# Stepwise mutation of a minibinder against a DUF4157 domain-containing protein

The target is a DUF4157 domain-containing protein from a Gemmatimonadales bacterium, and the sequence used may represent a single domain.

Target sequence: MNSEQGFHRAAEICAAIGELPIEVDWSRVRLYRPGCGGGAGLARRLVLWLTRGRAIALGNHVFLPARCDGDLPAMAHEVTHCAQYQSWGAWRYFTRGAAAQIRDFTHRRLGVGRSPYAYHPAPDRRFDDYGMEQQAQIVEDALRGSAAARAIAATCRGRVR

The site spans an N-terminal helix (target F7 to G18), a loop and strand (target W26 to Y32), a largely hydrophobic helix ending near target R52, and neighbouring surface that includes target L58, H61, F63, Y85 and F94. The binder has 63 residues and three helices.

Starting binder sequence: DDDDDDDDFFYLFFLPILFLIIYLALDIYDKFNGPENTIYANVKKIFELNGKSDDEAEKFLNR

The two are predicted to dock like this:
């Protein structure tokens, strides 16, 4: 059941992302939190079963396991994927997402390549110069207190590129 | 250790297809759910419950 806590949670994530110059159309973003009922609750359980309990964003739909509910930096990580979807469109979003999953698989399973989440701050690289998962990790790190990540996020020109 | 491969072939090859199907189902579900459960609607609701105006909520949402 959606509760007053859910209303507060929405305001909290909006405020957290608002600390950064990242444009999000909040009328399109949905949170699937613990305790949501009906079809939304069923959808959340199915998606989280498939991700082995990992938070995920599918377009504008953010699915949160209990451990992530209230962890605003972790939630902002997923909301950044919503901003990417809103800016890139479905085709670019899903193809880049699939590529990131392939890189993560080859890195973890075969030991080849780099993690798609790892990034090196560089003085000449703007937020737009980082990959899909790197951008989300930068936002998360910025909200967890990383000055380097916050400086990178501050180079976003509103619309995620 | 590094050997957790029994599900990895499933997730590598079939998971993108499953997520595409789920995304399409969510798009249809979104059509029937309307605006509720969006961050925008939930923020408007908490501002309403606290006696704040729609203008205050819009300012917060667009900052």
């Amino acid at each position: 059941m959606n509760s007053e806590q859910g209303f507060h949670r929405a305001a909290e994530i909006c405020a957290a992302i608002g600390e950064l110059p990242i444009e999000v159309d909040w009328s399109r973003v949905r949170l699937y939190r613990p305790g949501c009922g009906g079809g939304a609750g069923l959808a959340r359980r199915l998606v989280l079963w498939l991700t082995r309990g990992r938070a995920i964003a599918l377009g504008n739909h953010v699915f949160l396991p209990a451990r992530c509910d209230g962890d605003l930096p972790a939630m902002a990580h997923e909301v950044t994927h919503c901003a990417q979807y809103q800016s890139w469109g479905a085709w670019r979003y899903f193809t880049r997402g699939a590529a990131a999953q392939i890189r993560d698989f080859t890195h973890r399973r075969l030991g080849v390549g780099r993690s798609p989440y790892a990034y090196h701050p560089a003085p000449d690289r703007r937020f737009d110069d980082y990959g899909m998962e790197q951008q989300a990790q930068i936002v998360e790190d910025a909200l967890r207190g990383s000055a380097a990540a916050r400086a990178i996020a501050a180079t976003c020109r509103g619309r995620v590129r | 250790d590094d050997d957790d491969d029994d599900d990895d072939f499933f997730y590598l090859f079939f998971l993108p297809i499953l997520f595409l199907i789920i995304y399409l189902a969510l798009d249809i579900y979104d059509k029937f759910n309307g605006p509720e459960n969006t961050i925008y609607a939930n923020v408007k609701k908490i501002f309403e419950l606290n006696g704040k105006s729609d203008d205050e909520a819009e300012k917060f949402l667009n900052r």

All structures and binding effects described here are computed, not measured. Each step mutates the working design, meaning the best binder so far, and is compared with it. Residues belong to the binder unless marked as the target's.

## 1. E36V

The complex between the target and the E36V variant is predicted to be about as tight as the starting complex. This loop position hydrogen-bonds to target R30 through its backbone, which valine does too, so the carboxylate appears dispensable. The starting binder remains the working design.

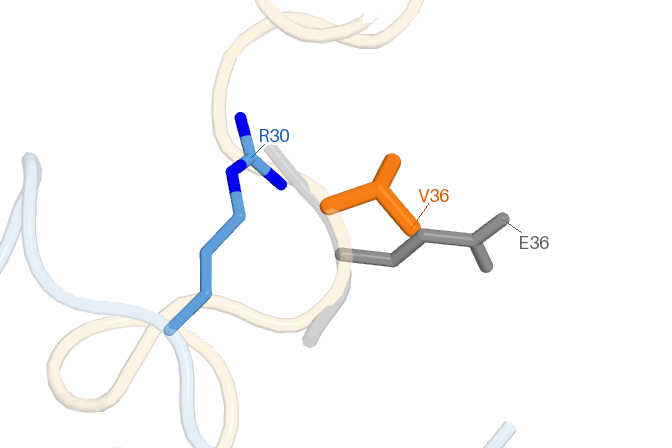
E36V beside target R30, with the old side chain in gray, the new one in orange and target residues in blue. Throughout, dashed lines are the polar contacts of just the one model drawn; a bond that most other predictions lack is treated as absent in the text.

## 2. F19W

With F19W, the binder is predicted to be on par with the working design. F19, in helix 1, lies against target L50, T51, I56 and L58. Tryptophan keeps these neighbours and also reaches target V47, but the larger ring brings no evident benefit. The mutation is not kept.

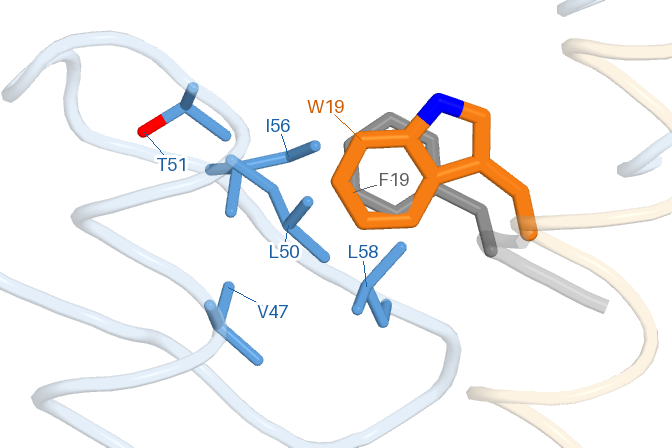
F19W among target V47, L50, T51, I56 and L58.

## 3. N42Q

N42Q gives essentially no change in predicted binding. In helix 2, N42 rests on target F7 and A10, whereas the longer glutamine touches only target F7. The exact reach of the amide seems unimportant, and N42 stays.

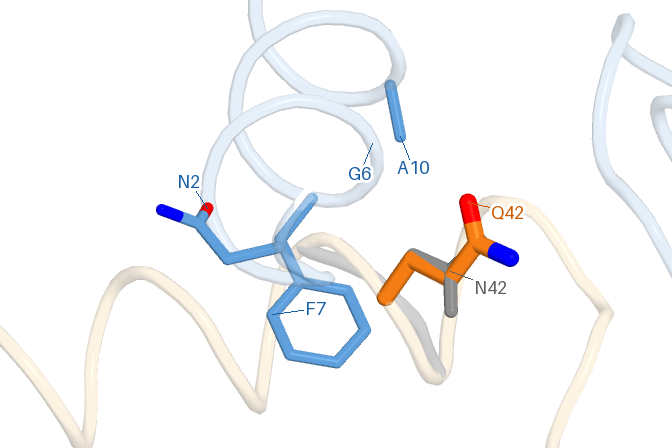
N42Q near target N2, G6, F7 and A10.

## 4. D8I

Under D8I, the computed affinity hardly moves. Isoleucine, like aspartate, meets target F105 from the acidic start of helix 1. Elsewhere, D5 loses its salt bridge to target R109 and L12 leaves target F105, while L15 gains target L50. These shifts may be minor or may cancel, and the mutation is dropped.

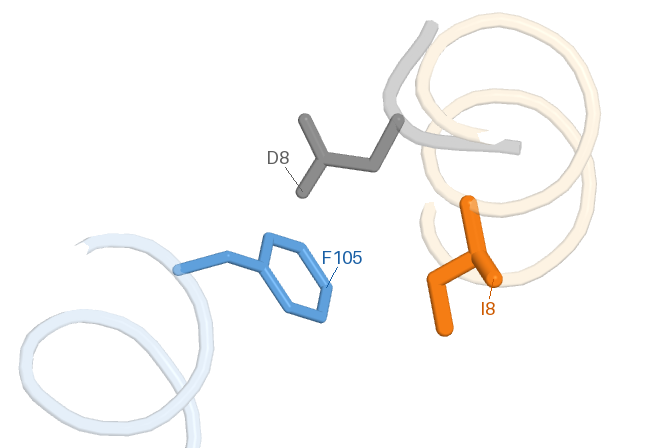
D8I beside target F105, with the old binder superimposed on the new pose.

## 5. L26I and I46V

Adding L26I and I46V is expected to weaken binding. In helix 1, L26 contacts target L58, H61 and F63, and isoleucine gives up target L58. In helix 2, the shorter V46 still reaches target F7. Branching close to the backbone at 26 or lost volume at 46 could loosen the fit, but the effects cannot be separated. Neither is kept.

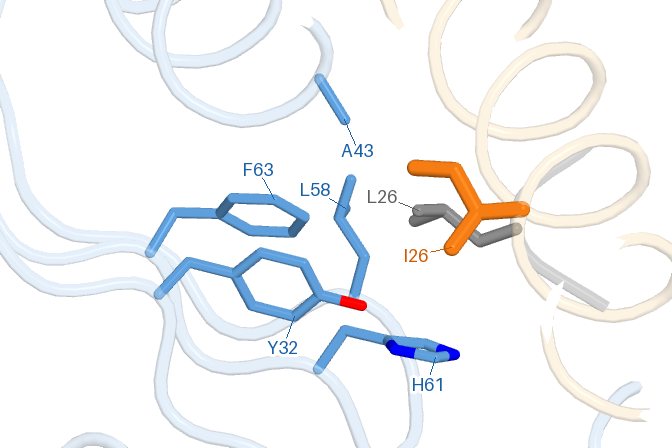
L26I among target Y32, A43, L58, H61 and F63.

## 6. T38F

The complex with the T38F variant is predicted to be far less tight than that with the working design. T38 sits in the loop between helices 1 and 2, against target S27 and R30. The variant cannot be placed reliably on the target, so its contacts are unknown. Plausibly, a phenyl ring does not fit where the small, polar threonine approaches so closely. T38 stays.

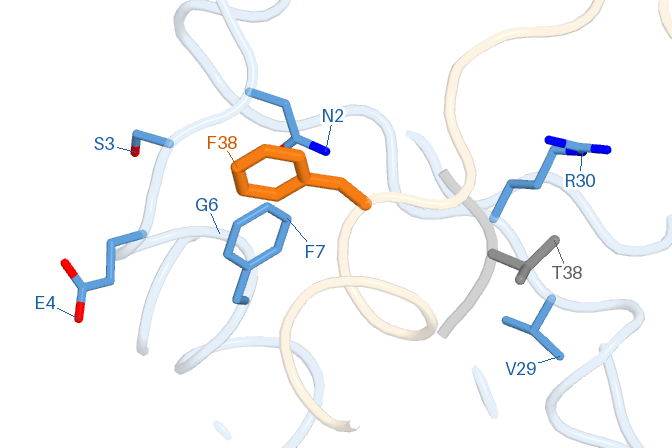
T38F overlaid on the earlier design's pose, near target residues including F7, V29 and R30.

## 7. Y11N and N42Q

With Y11N and N42Q, the binder is expected to roughly match the working design. Y11, in helix 1, leans on and hydrogen-bonds to target R52, whereas asparagine finds no lasting partner. Q42 retains target F7 and A10. Since N42Q alone is neutral, the tyrosine's interaction seems to add little in this background. Both mutations are set aside.

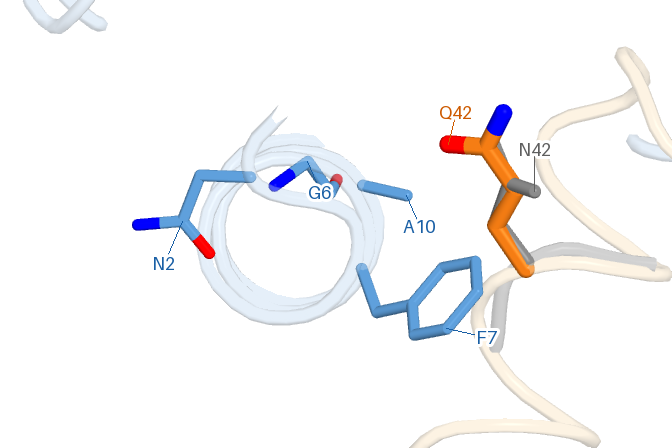
N42Q, made together with Y11N, near target N2, G6, F7 and A10.

## 8. F19L and I46L

F19L with I46L gives a better predicted binder. Of the phenylalanine's neighbours, L19 keeps only target L58, while L46 holds target F7 and adds target H8. Along helix 1, L15 now meets target L50, I22 meets target L46 and Y23 meets target G59.

A smaller residue at 19 may let the helix settle against this hydrophobic surface, and leucine generally suits a helix better than isoleucine does. Neither mutation is tested alone, so the credit belongs to the pair. Both enter the working design.

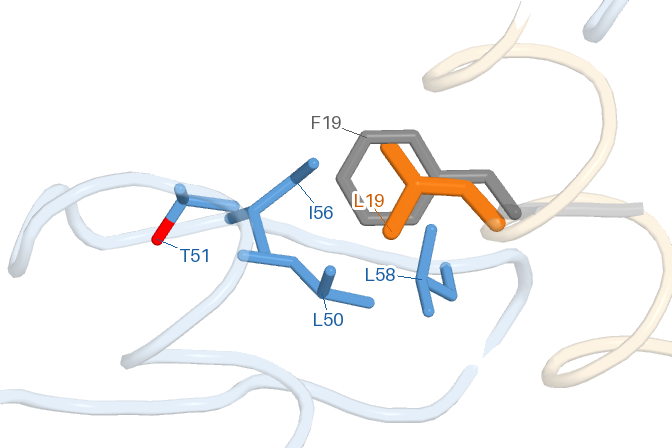
F19L beside target L50, T51, I56 and L58.

## 9. F10W and L12F

Under F10W and L12F, the modelled affinity stays about level. Both lie in helix 1. Neither aromatic residue at position 10 makes a persistent target contact, and F12 covers target I102 and F105 just as leucine does. The added bulk finds no new partners and is not carried forward.

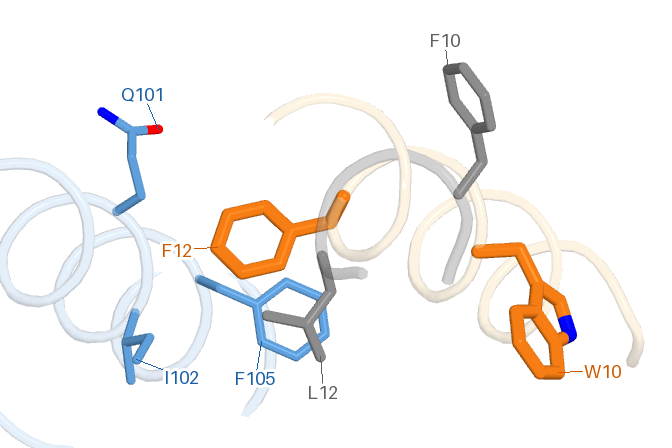
L12F and F10W with target Q101, I102 and F105.

## 10. D8E and D30A

Adding D8E and D30A should leave predicted binding much the same. E8 stays on target F105 but loses the aspartate's salt bridge to target R109. At the other end of helix 1, A30 replaces a salt bridge to target R30 with simple packing. These charge pairs may be worth little because water competes for them. The working design is unchanged.

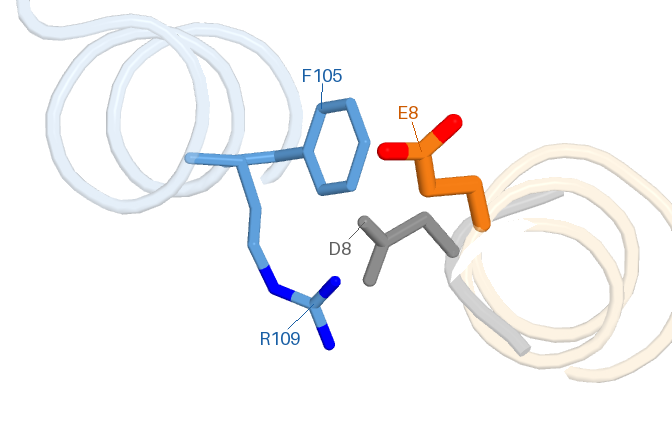
D8E beside target F105 and R109.

## 11. L15A

The complex with the L15A variant is predicted to be tighter than that with the working design. Alanine still touches target L50 from helix 1, and the surrounding contacts rearrange. F10 reaches target L50, D8 forms a salt bridge with target R52, and Y11 moves its hydrogen bond from target R52 to the backbone of target W49. L12 and L20 leave target I102 and F94, respectively.

A small, helix-favoring side chain may allow a closer fit around target L50. L15A joins the working design.

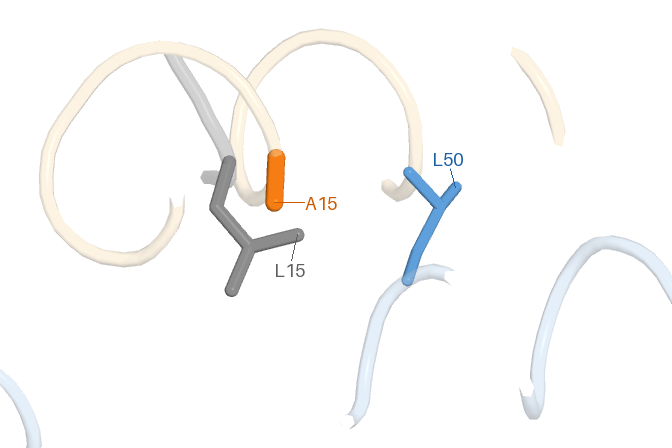
L15A beside target L50.

## 12. G34Y and I39L

With G34Y and I39L, the binder is predicted to be poorer than the working design. The loop residue G34 hydrogen-bonds through its backbone to target R30, which tyrosine only grazes, and the corresponding bond from E36 also disappears. At the start of helix 2, L39 keeps target A10, W26, V29 and L31, adding target C14 and a backbone hydrogen bond to target W26.

Losing glycine's flexibility may distort the loop, or leucine may fit less well despite its added contacts. The cause is unresolved, and both mutations are discarded.

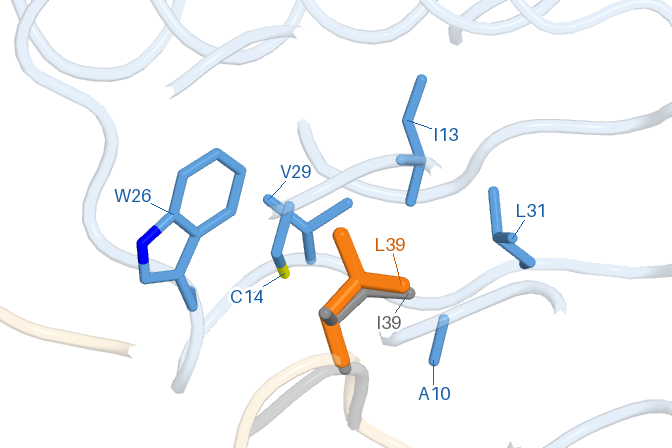
I39L among target A10, I13, C14, W26, V29 and L31.

## 13. F60V and R63L

F60V with R63L gives a worse predicted binder. F60, in helix 3, covers target A11, C14 and A15, whereas valine only brushes target A11 and C14. The terminal R63 has marginal contact to begin with, and leucine has none that persists. Small target side chains offer a shallow surface suited to an aromatic ring, so losing F60 is the likelier cause, although it is not isolated. Neither mutation is kept.

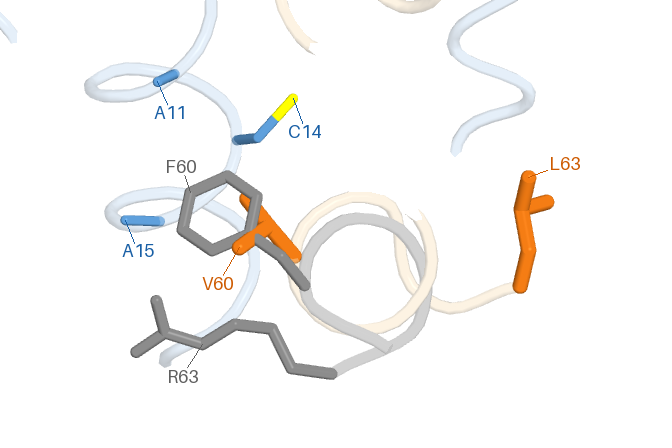
F60V and R63L with target A11, C14 and A15.

## 14. N42D

Under N42D, the predicted affinity is essentially unmoved. Aspartate keeps target F7, picks up target A10 and hydrogen-bonds to target N2. Together with the glutamine results, this suggests that position 42 accepts several polar side chains without a clear preference. N42 stays.

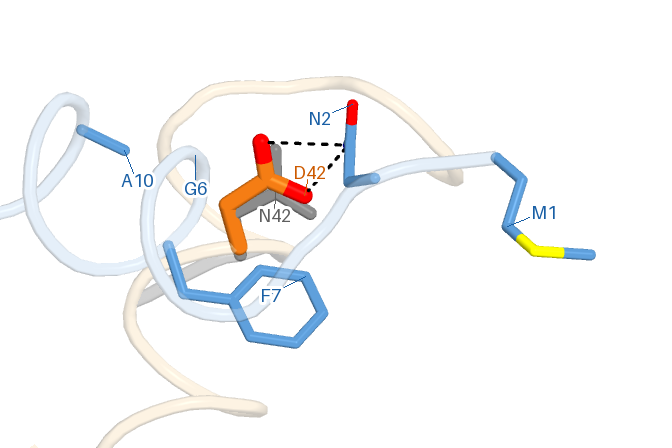
N42D near target M1, N2, G6, F7 and A10.

## 15. E36V

Adding E36V to the present working design is expected to tighten binding. E36 makes a backbone hydrogen bond to target R30, whereas V36 scarcely reaches it. N37 comes to rest on that arginine, while D30 loses its salt bridge to it and G34 its hydrogen bond.

These changes, mostly losses, do not explain the gain. The same mutation is neutral in step 1, so its effect appears to depend on the mutations accepted since. E36V is carried forward.

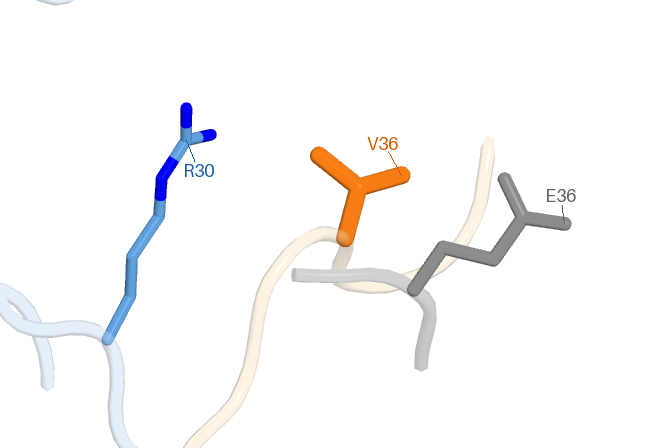
E36V beside target R30.

## 16. N37L

The complex with the N37L variant is modelled as less tight than that with the working design. Leucine preserves this loop position's contact with target R30, adds target Y32 and makes a backbone hydrogen bond with target L31. D30 and G34 also recover their polar links to target R30. The richer contacts do not account for the decline, though asparagine may better support the loop's shape. N37 stays.

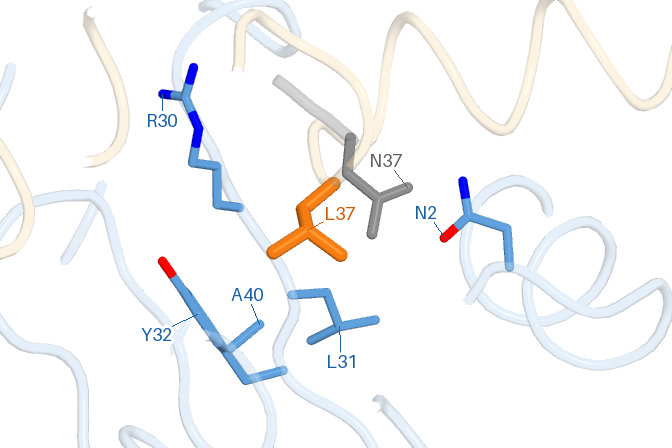
N37L near target N2, R30, L31, Y32 and A40.

## 17. Y40A

With Y40A, the binder is expected to be poorer than the working design. Early in helix 2, both residues touch target W26 and S27 and form a backbone hydrogen bond with target W26. The partners are the same, but a methyl group covers much less surface than a phenol ring, which may explain the loss. Y40 is retained.

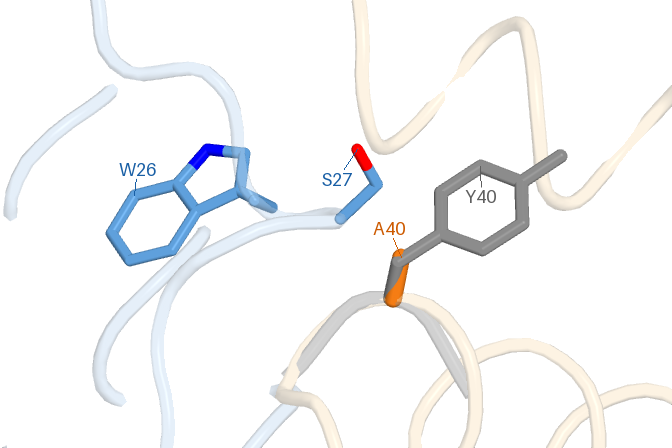
Y40A beside target W26 and S27.

## 18. D7E

D7E gives no appreciable change in computed binding. Near the start of helix 1, D7 only skims target R52, while E7 hydrogen-bonds to it through the backbone. That bond does not use the longer side chain and appears to add little. The mutation is not adopted.

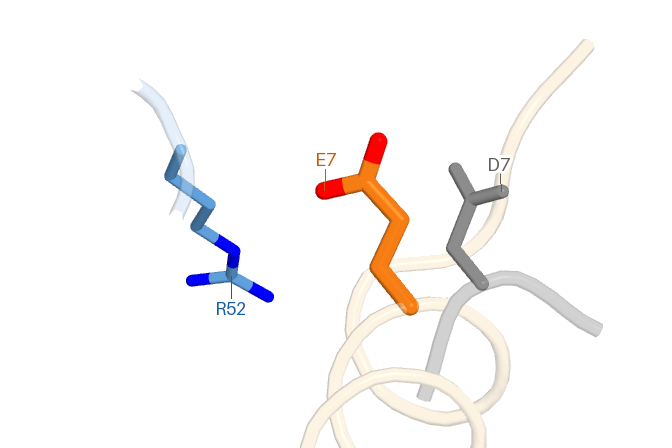
D7E beside target R52.

## Final design and interface preferences

The best design overall is that of step 15, carrying L15A, F19L, E36V and I46L. It is predicted to bind far better than the starting binder, and its interface is modelled with confidence.

Final binder sequence: DDDDDDDDFFYLFFAPILLLIIYLALDIYDKFNGPVNTIYANVKKLFELNGKSDDEAEKFLNR

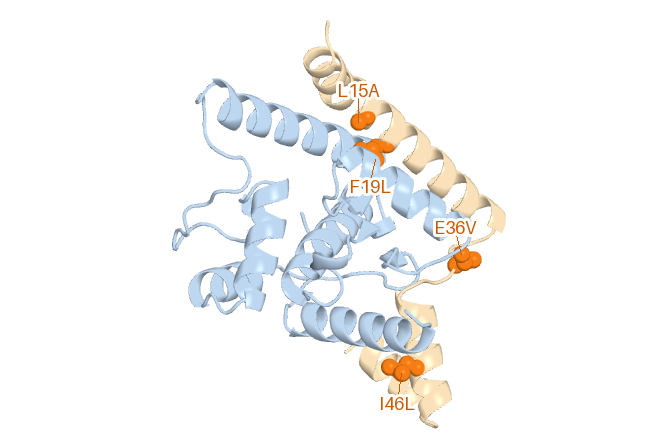
The final complex, with the target in pale blue, the binder in pale orange and side chains that differ from the start as orange spheres.

The predictions favor a hydrophobic face on helix 1 with modestly sized residues at its centre: alanine at 15 against target L50, and leucine at 19 among target V47, L50, T51 and L58. F10, Y11, L18, I22, Y23 and L26 complete this face, with Y23 hydrogen-bonding to target Y85. Helix 2 presents leucine at 46 to target F7 and H8, a choice supported only jointly with L19.

Around target W26 to L31, the predictions favor a compact T38, asparagine over leucine at 37, an aromatic ring at 40 and, in the final background, valine at 36. I39 and Y40 supply backbone hydrogen bonds to target V29 and W26. The case for keeping L26, G34, I39 and the F60 ring over target A11, C14 and A15 rests on paired mutations and is less certain.

Changes tried at positions 7, 8, 30 and 42 offer little predicted benefit, as does extra aromatic bulk at 10, 12 and 19, and added contacts alone are a poor guide. The predictions argue against shrinking the aromatic residue at 40, probably also that at 60, and most strongly against placing a bulky ring at 38.